# Tuning a nanobody against a bacterial DUF86 protein

The target is a bacterial protein containing a DUF86 domain. The site is a largely helical surface with a loop at Q70 to P73, where hydrophobic side chains lie among polar and charged ones.

Target sequence: MNSKTLRVPDYLGHILQAIDRIQAYTDQASKQAFVDNAQLQDAVIRNLEIIGEASRNVQLHGPDLIAQHQDIPWSALYAMRNRISHGYWSVDLEIVWTVVQRDLPDLRVQLQSLVSQLKA

Starting nanobody: QVQLQESGGGLVQPGGSLRLSCAASGFTSSAFTMSWVRQAPGEGREWVSFIDTFVGIIYYADSVKGRFTIARDNVKNTLYLLMDSLKSDDTAVYYCAKTDSEVLRRPKIYWGQGTQVTVSS

Predicted complex (target, then binder):
Amino acid sequence: MNSKTLRVPDYLGHILQAIDRIQAYTDQASKQAFVDNAQLQDAVIRNLEIIGEASRNVQLHGPDLIAQHQDIPWSALYAMRNRISHGYWSVDLEIVWTVVQRDLPDLRVQLQSLVSQLKA
Amino acid sequence: QVQLQESGGGLVQPGGSLRLSCAASGFTSSAFTMSWVRQAPGEGREWVSFIDTFVGIIYYADSVKGRFTIARDNVKNTLYLLMDSLKSDDTAVYYCAKTDSEVLRRPKIYWGQGTQVTVSS
């Protein structure tokens, strides 16, 4: 069987890397500092888009993995761009901050465990 | 409240066919997966098939590929499983499941009550 250039573990790696970047960018930042910093907002949102696109690729290339791990929000990650954005200037920063602070740490744990299982 | 109600189960001869339905009510989100999951007596749950409404991916377990077809009617908010060439191994309670994520938290899986499918000569 021929291997593809990028595989499901590669896409999972892209998600983990994007989470790590967001956490580094927002380290020591308050919510107000985030809301007042358009450059930080853009950097975070870009990495949320990377997470969403990589999640779509996991779904396309590993649907049996998706069936076995429906407690990971694959579809919601891809849909996240639509839920955050109401237009290029109308980003819901409250949702973005909540995703960064609450949801991404849980996702990181779930994905690290999954990647470990796949390497075993 | 999300509610899922299965129907269409019953007793059928090997080689026979059944169509399962799952009526969904309570809401429709933009990002969810609907699944058929079966459980035979004394066995664990098996994800038989799912359809993802956002990416459009359809999955079938190897045990049912070529025999089962999943479909969704968006207007009626109804999920179907068309089961052909049924075997005794397909005997199980079949559950409809809907997996939603509200804000990228661990998604909640909503389950129906199940419908019995029995394949017996």

Residues are numbered sequentially along each chain, without an antibody numbering scheme. Of the nanobody's three binding loops, CDR1 reaches target Q70, CDR2 covers patches around target P63 and Y78, and CDR3 spans from target D71 to the helix carrying V99 and R102.

All interfaces here are computer models, and their effects on binding are predicted rather than measured. Each step alters the best design so far, called the parent, and is compared with it.

## 1. What do R105P and P107L do in CDR3?

Together they are predicted to impair binding severely. In the parent, binder R105 sits near the like charge of target R102, while binder P107 rests against target D71, I72 and P73. The variant cannot be placed reliably on the target. Proline restricts the backbone, so adding one and removing another may reshape the loop. The parent stays.

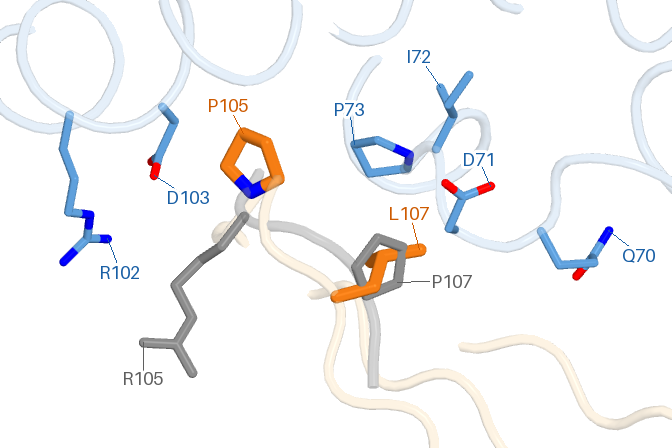
R105P and P107L near target Q70 to P73, R102 and D103, with old side chains in gray, new ones in orange and target residues in blue. Dashes in these pictures mark polar contacts in a single prediction; the discussion ignores those that don't recur across predictions.

## 2. How does F50Q fare with S101R?

Predicted affinity decreases sharply, and both are dropped. F50 in CDR2 covers target P63, I66 and A67, whereas S101 in CDR3 only grazes target A76. No dependable binding arrangement emerges for the variant. Polar glutamine may suit the hydrophobic patch poorly, or arginine may be too bulky.

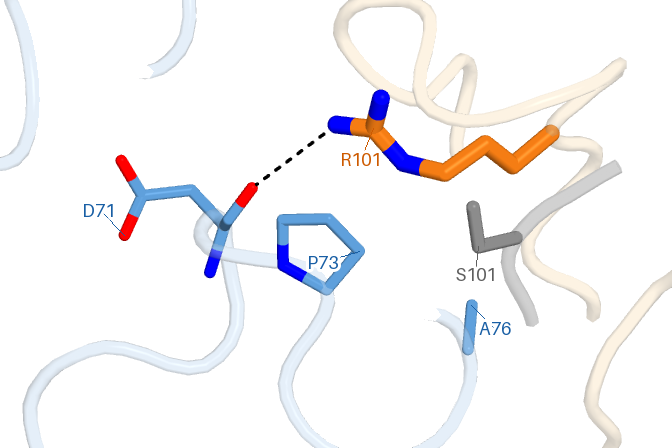
S101R beside target D71, P73 and A76.

## 3. What happens with V55S in CDR2?

This variant is expected to be a much stronger binder and becomes the parent. Valine lies against target L60 and Y78. Serine keeps the Y78 contact and hydrogen-bonds to target Q59, suggesting that a small polar group fits better here.

Elsewhere, the backbone of binder F32 gains a hydrogen bond to target S75, binder D52 settles against that same serine, and binder E102 forms a salt bridge with target R102. Binder S35 loses its hydrogen bond to target Q70. Some of the benefit may therefore be indirect.

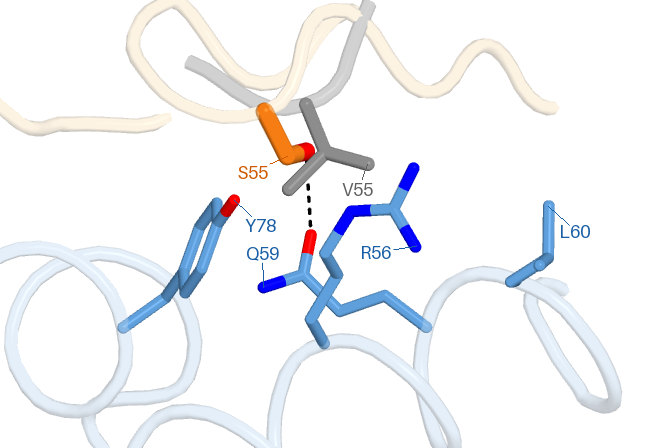
V55S among target R56, Q59, L60 and Y78.

## 4. What comes of trimming two rings with F32G and F54V?

Predicted affinity is essentially unchanged, so the parent stays. Position 32 in CDR1 bonds to target S75 through its backbone, which glycine can also do. In CDR2, V54 keeps the phenylalanine's contacts with target Y78 and A79 but not N82. Target Q70 switches its hydrogen bond from binder T99 to T33. Neither ring appears essential.

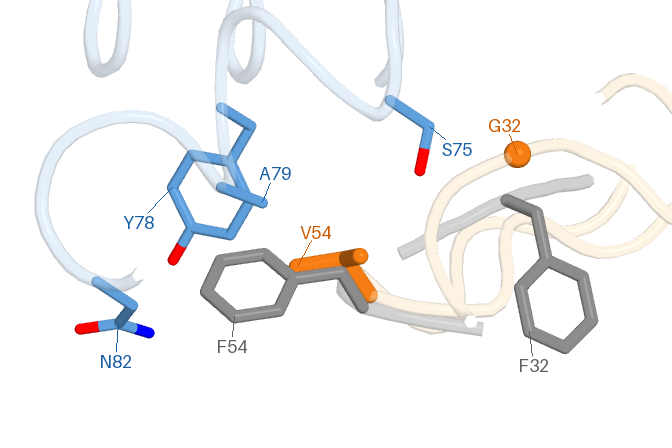
F32G and F54V with target S75, Y78, A79 and N82.

## 5. How does CDR2 respond to D52Y and Y59L?

The result is expected to be a far weaker binder and is set aside. Binder D52 hydrogen-bonds to target Q59 and S75, and binder Y59 lies across target P63, D64 and A67. The variant's placement is too uncertain to give new contacts. Tyrosine may crowd the small polar site, while leucine may cover less of the helix.

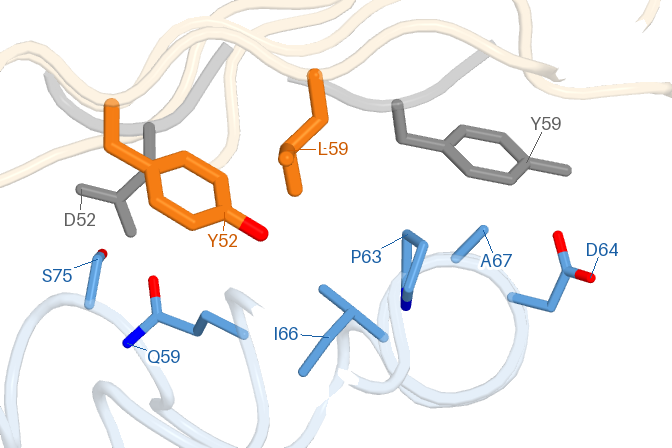
D52Y and Y59L facing target Q59, P63, D64, A67 and S75.

## 6. What is the effect of A31I with F54Y?

The pair is predicted to impair binding greatly and is not kept. Locally, contacts grow: I31 in CDR1 presses on target S75, which alanine only brushes, and Y54 in CDR2 adds a hydrogen bond to target N82. However, binder F32 loses its backbone bond to S75, and binder E102 loses its salt bridge to target R102. The added bulk may nudge the loops out of position.

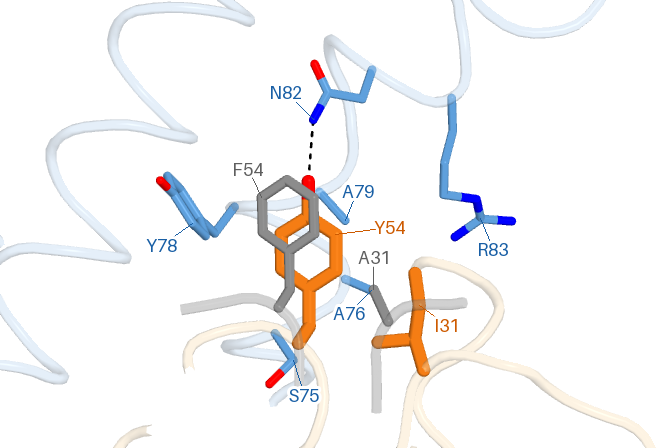
A31I and F54Y near target S75, Y78, A79 and N82.

## 7. What if F54V is paired with V103G?

Predicted affinity increases, and both substitutions join V55S in the parent. Binder V54 again touches target Y78 and A79. In CDR3, glycine gives up the valine's packing against target V99 and only skims target A76, R102 and D103, while binder R106 loses its salt bridge to target D106.

These contacts do not explain the gain. Glycine may let the loop relax, but its effect is not tested alone.

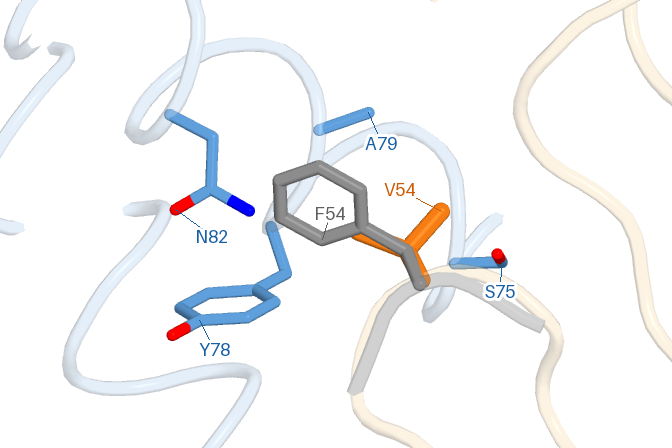
F54V beside target S75, Y78, A79 and N82.

## 8. Where do S30T and P107E lead?

They lead to a steep decrease in predicted affinity, so the parent stands. S30 in CDR1 hydrogen-bonds to target R83, and P107 in CDR3 fits against target D71 to P73. The variant finds no convincing fit. Glutamate could be repelled by target D71 and lacks proline's rigidity, though the threonine may also contribute.

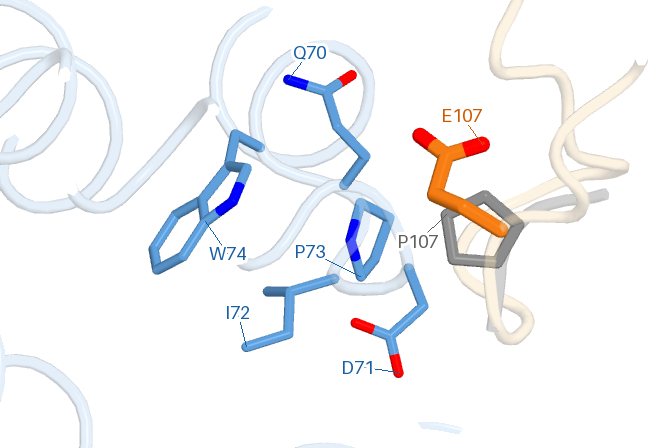
P107E along target Q70 to W74.

## 9. What does shrinking CDR2 side chains with I57S and Y59V do?

It is predicted to impair binding heavily, and neither substitution is retained. Binder I57 leans on target Q59 and L60, but serine hardly reaches L60. Binder V59 keeps target P63 and loses D64 and A67, and binder F50 loses A67 too. The shorter side chains probably leave too much of this surface uncovered.

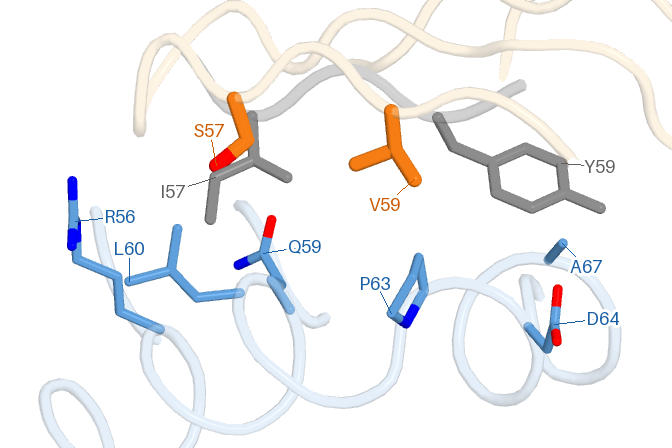
I57S and Y59V opposite target Q59, L60, P63, D64 and A67.

## 10. How does Y59K perform alone?

The lysine variant is expected to be a weaker binder, so tyrosine stays. Binder K59 touches target L60 and P63 and hydrogen-bonds to the L60 backbone. It gives up target D64 and A67, forming no salt bridge with D64 despite the opposite charge. Binder S55 also loses its bond to target Q59. A broad ring seems to suit this helix better than a flexible, charged chain.

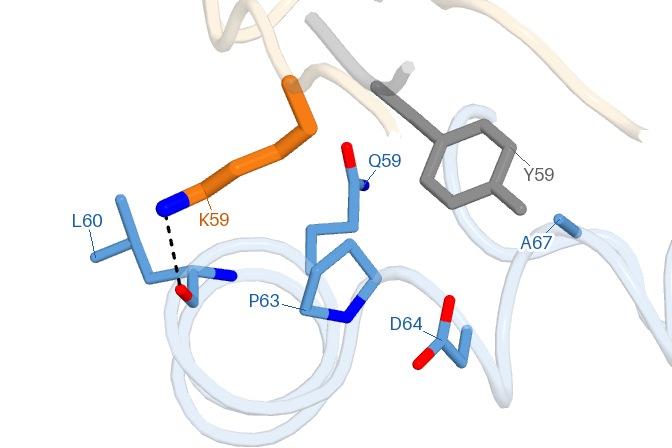
Y59K with target Q59, L60, P63, D64 and A67.

## 11. What follows from G103L and R105E in CDR3?

Binding is predicted to stay about the same, and the parent is retained. Binder L103 reaches the hydrophobic target residues I95 and V99. Binder E105 replaces a like-charge pairing with a salt bridge to target R102, but it sits near negative target D103, and binder E102 loses its own bridge to R102. The gains and costs may cancel.

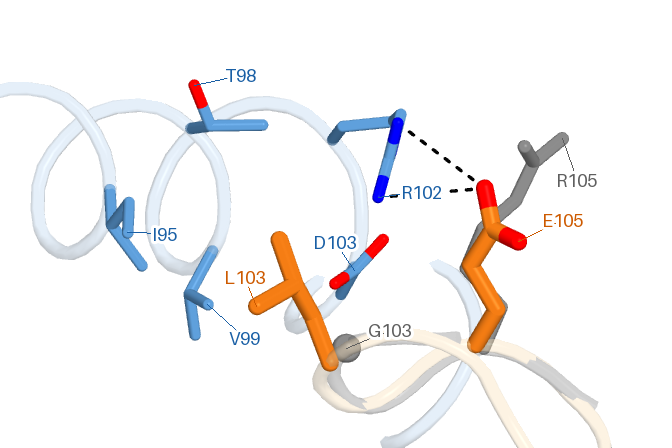
G103L and R105E against target I95, V99, R102 and D103.

## 12. How do G103Y and R106N compare with the parent?

Predicted affinity decreases markedly, and the pair is discarded. Binder Y103 gains packing against target I95, T98 and V99. Binder R106 has a salt bridge to target D71 and rests on target Q110, whereas the shorter, neutral asparagine scarcely meets either. Losing that reach and charge is a plausible cause, although the tyrosine could also strain CDR3.

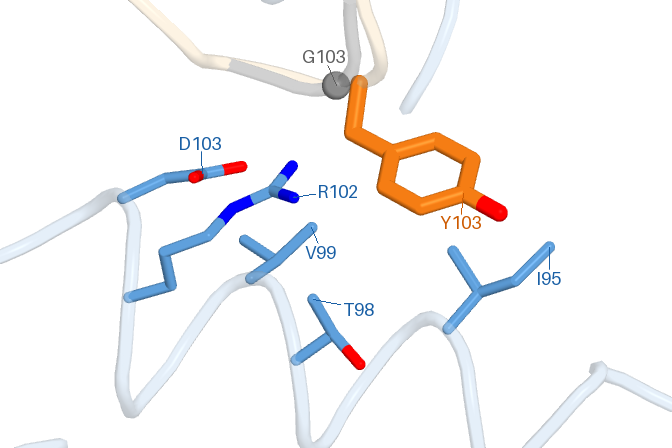
G103Y near target I95, T98, V99, R102 and D103.

## 13. What if F32G is paired with D100Q?

This combination is predicted to improve binding, and both substitutions are carried forward. Binder G32 preserves the backbone bond to target S75, while position 100 in CDR3 has no lasting target contact before or after. Binder R106 regains its salt bridge to target D106, and binder T33 replaces T99 in bonding to target Q70.

That swap also accompanies F32G in step 4, without a predicted gain. The benefit here may come indirectly from loop shape or charge, and cannot be assigned to either substitution.

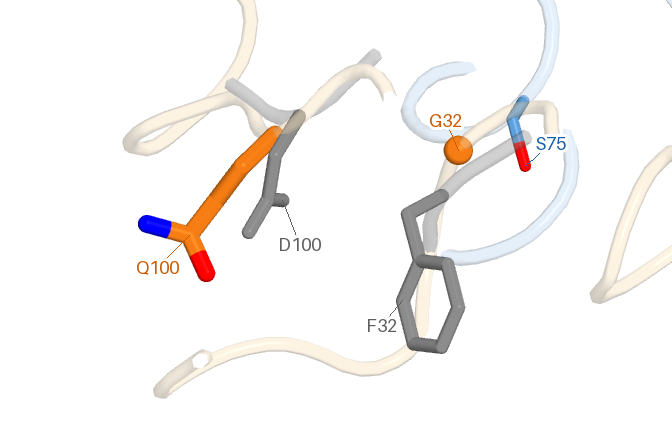
F32G and D100Q shown with target S75.

## 14. What do A31K and P107L do together?

They are expected to make a much weaker binder, leaving the parent in place. K31 in CDR1 loses the alanine's faint target contacts. L107 in CDR3 still lies along target D71 to P73 and even adds a hydrogen bond between its backbone and that of D71. Yet the salt bridges from binder E102 and R106 to target R102 and D106, respectively, disappear. Proline may hold CDR3 in the shape those bridges need.

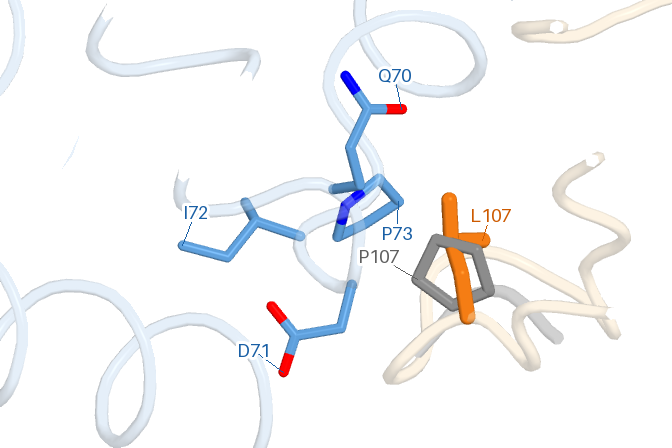
P107L beside target Q70, D71, I72 and P73.

## 15. What happens when D52G removes a CDR2 side chain?

This single substitution is predicted to impair binding severely, so aspartate stays. Binder D52 nestles against target S75 and hydrogen-bonds to it, while glycine makes no persistent contact. Nearby, binder S55 loses its bond to target Q59. The aspartate appears to support a small polar network, which could also help explain step 5.

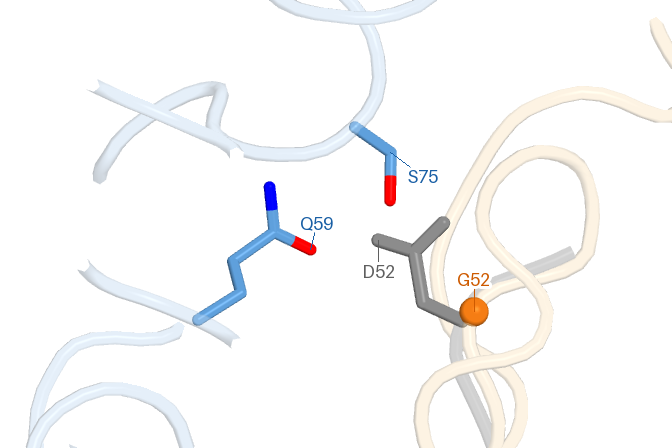
D52G near target Q59 and S75.

## 16. How do the rings of I57H and P107W fare?

Predicted affinity falls far below the parent's, and neither is adopted. Binder I57 contacts target Q59 and L60, and binder P107 meets the target loop, but the variant yields no trustworthy complex. Histidine may replace isoleucine's hydrophobic packing poorly, and tryptophan may crowd the loop or sacrifice the shape that proline provides.

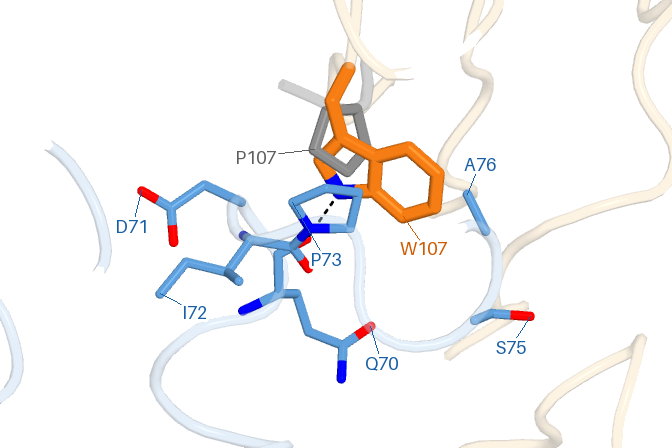
P107W with target Q70 to P73, S75 and A76.

## 17. What is the result of A31G with Y59L?

A far weaker binder is expected, so the parent holds. G31 in CDR1 loses only glancing contacts. L59 in CDR2 retains target P63 but not D64 or A67. Binder F50 also lets go of target P63 and A67, and framework W47 of target Q70. Valine and lysine at binder position 59 come with similar losses, suggesting that tyrosine helps seat its aromatic neighbours.

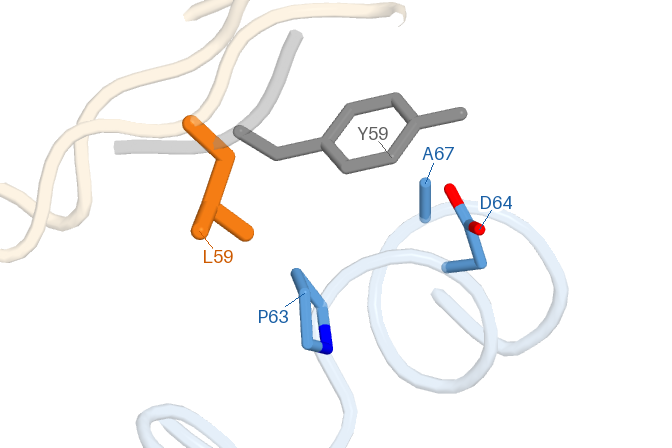
Y59L facing target P63, D64 and A67.

## 18. What changes with I58F and R105Y?

Predicted affinity decreases greatly, and both are left out. Position 58 in CDR2 only grazes target P63 with either side chain. In CDR3, Y105 removes the like charge near target R102 but also loses the packing there, touching target D106 instead. Binder R106 loses its salt bridge to target D71. Those losses may outweigh any relief from repulsion, though an effect of the phenylalanine cannot be excluded.

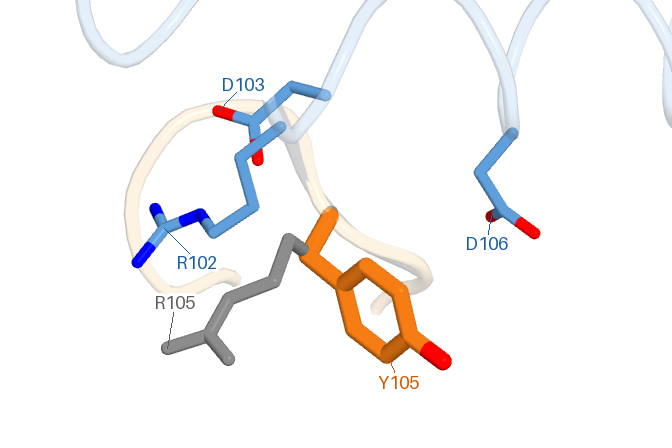
R105Y beside target R102, D103 and D106.

## What this target wants from a binder

The best design comes from step 13. It carries F32G, F54V, V55S, D100Q and V103G, and is predicted to bind much more strongly than the start.

Its sequence: QVQLQESGGGLVQPGGSLRLSCAASGFTSSAGTMSWVRQAPGEGREWVSFIDTVSGIIYYADSVKGRFTIARDNVKNTLYLLMDSLKSDDTAVYYCAKTQSEGLRRPKIYWGQGTQVTVSS

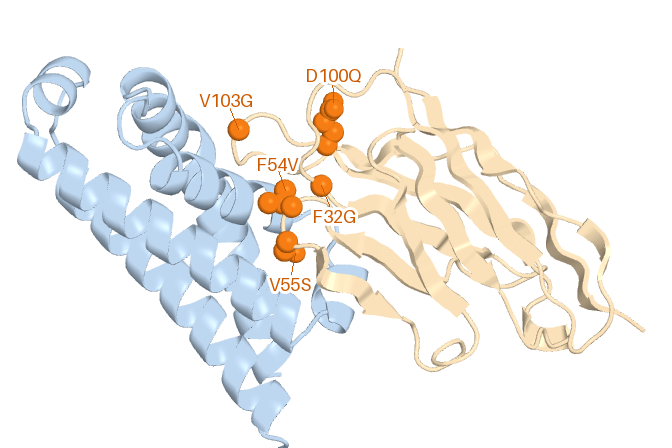
The whole final complex, with the target in pale blue, the binder in pale orange and side chains that differ from the start as orange spheres.

The predictions favor broad hydrophobic and aromatic cover from target Q59 to Q70, supplied by binder W47, F50, I57 and Y59. Beside it they favor short polar side chains, with binder D52 bonding to target S75 and binder S55 to target Q59. Single substitutions make the evidence clearest at binder positions 52, 55 and 59. Valine suffices at 54, and position 32 appears to need only its backbone.

In CDR3, the favored design keeps a rigid P107 against the target loop, a long, positive R106 bridging target D71 and D106, and a negative E102 paired with target R102. Binder L104 sits among target A76, L77, M80 and V99, though no step varies it.

The predictions argue against shrinking the side chains at binder positions 57 and 59, or replacing D52. Variants lacking binder F50, R106 or P107, or adding bulk at 31, also fare poorly, although each carries a second substitution. A new local contact is worth weighing against the whole modelled interface, because it often comes with lost packing or salt bridges elsewhere.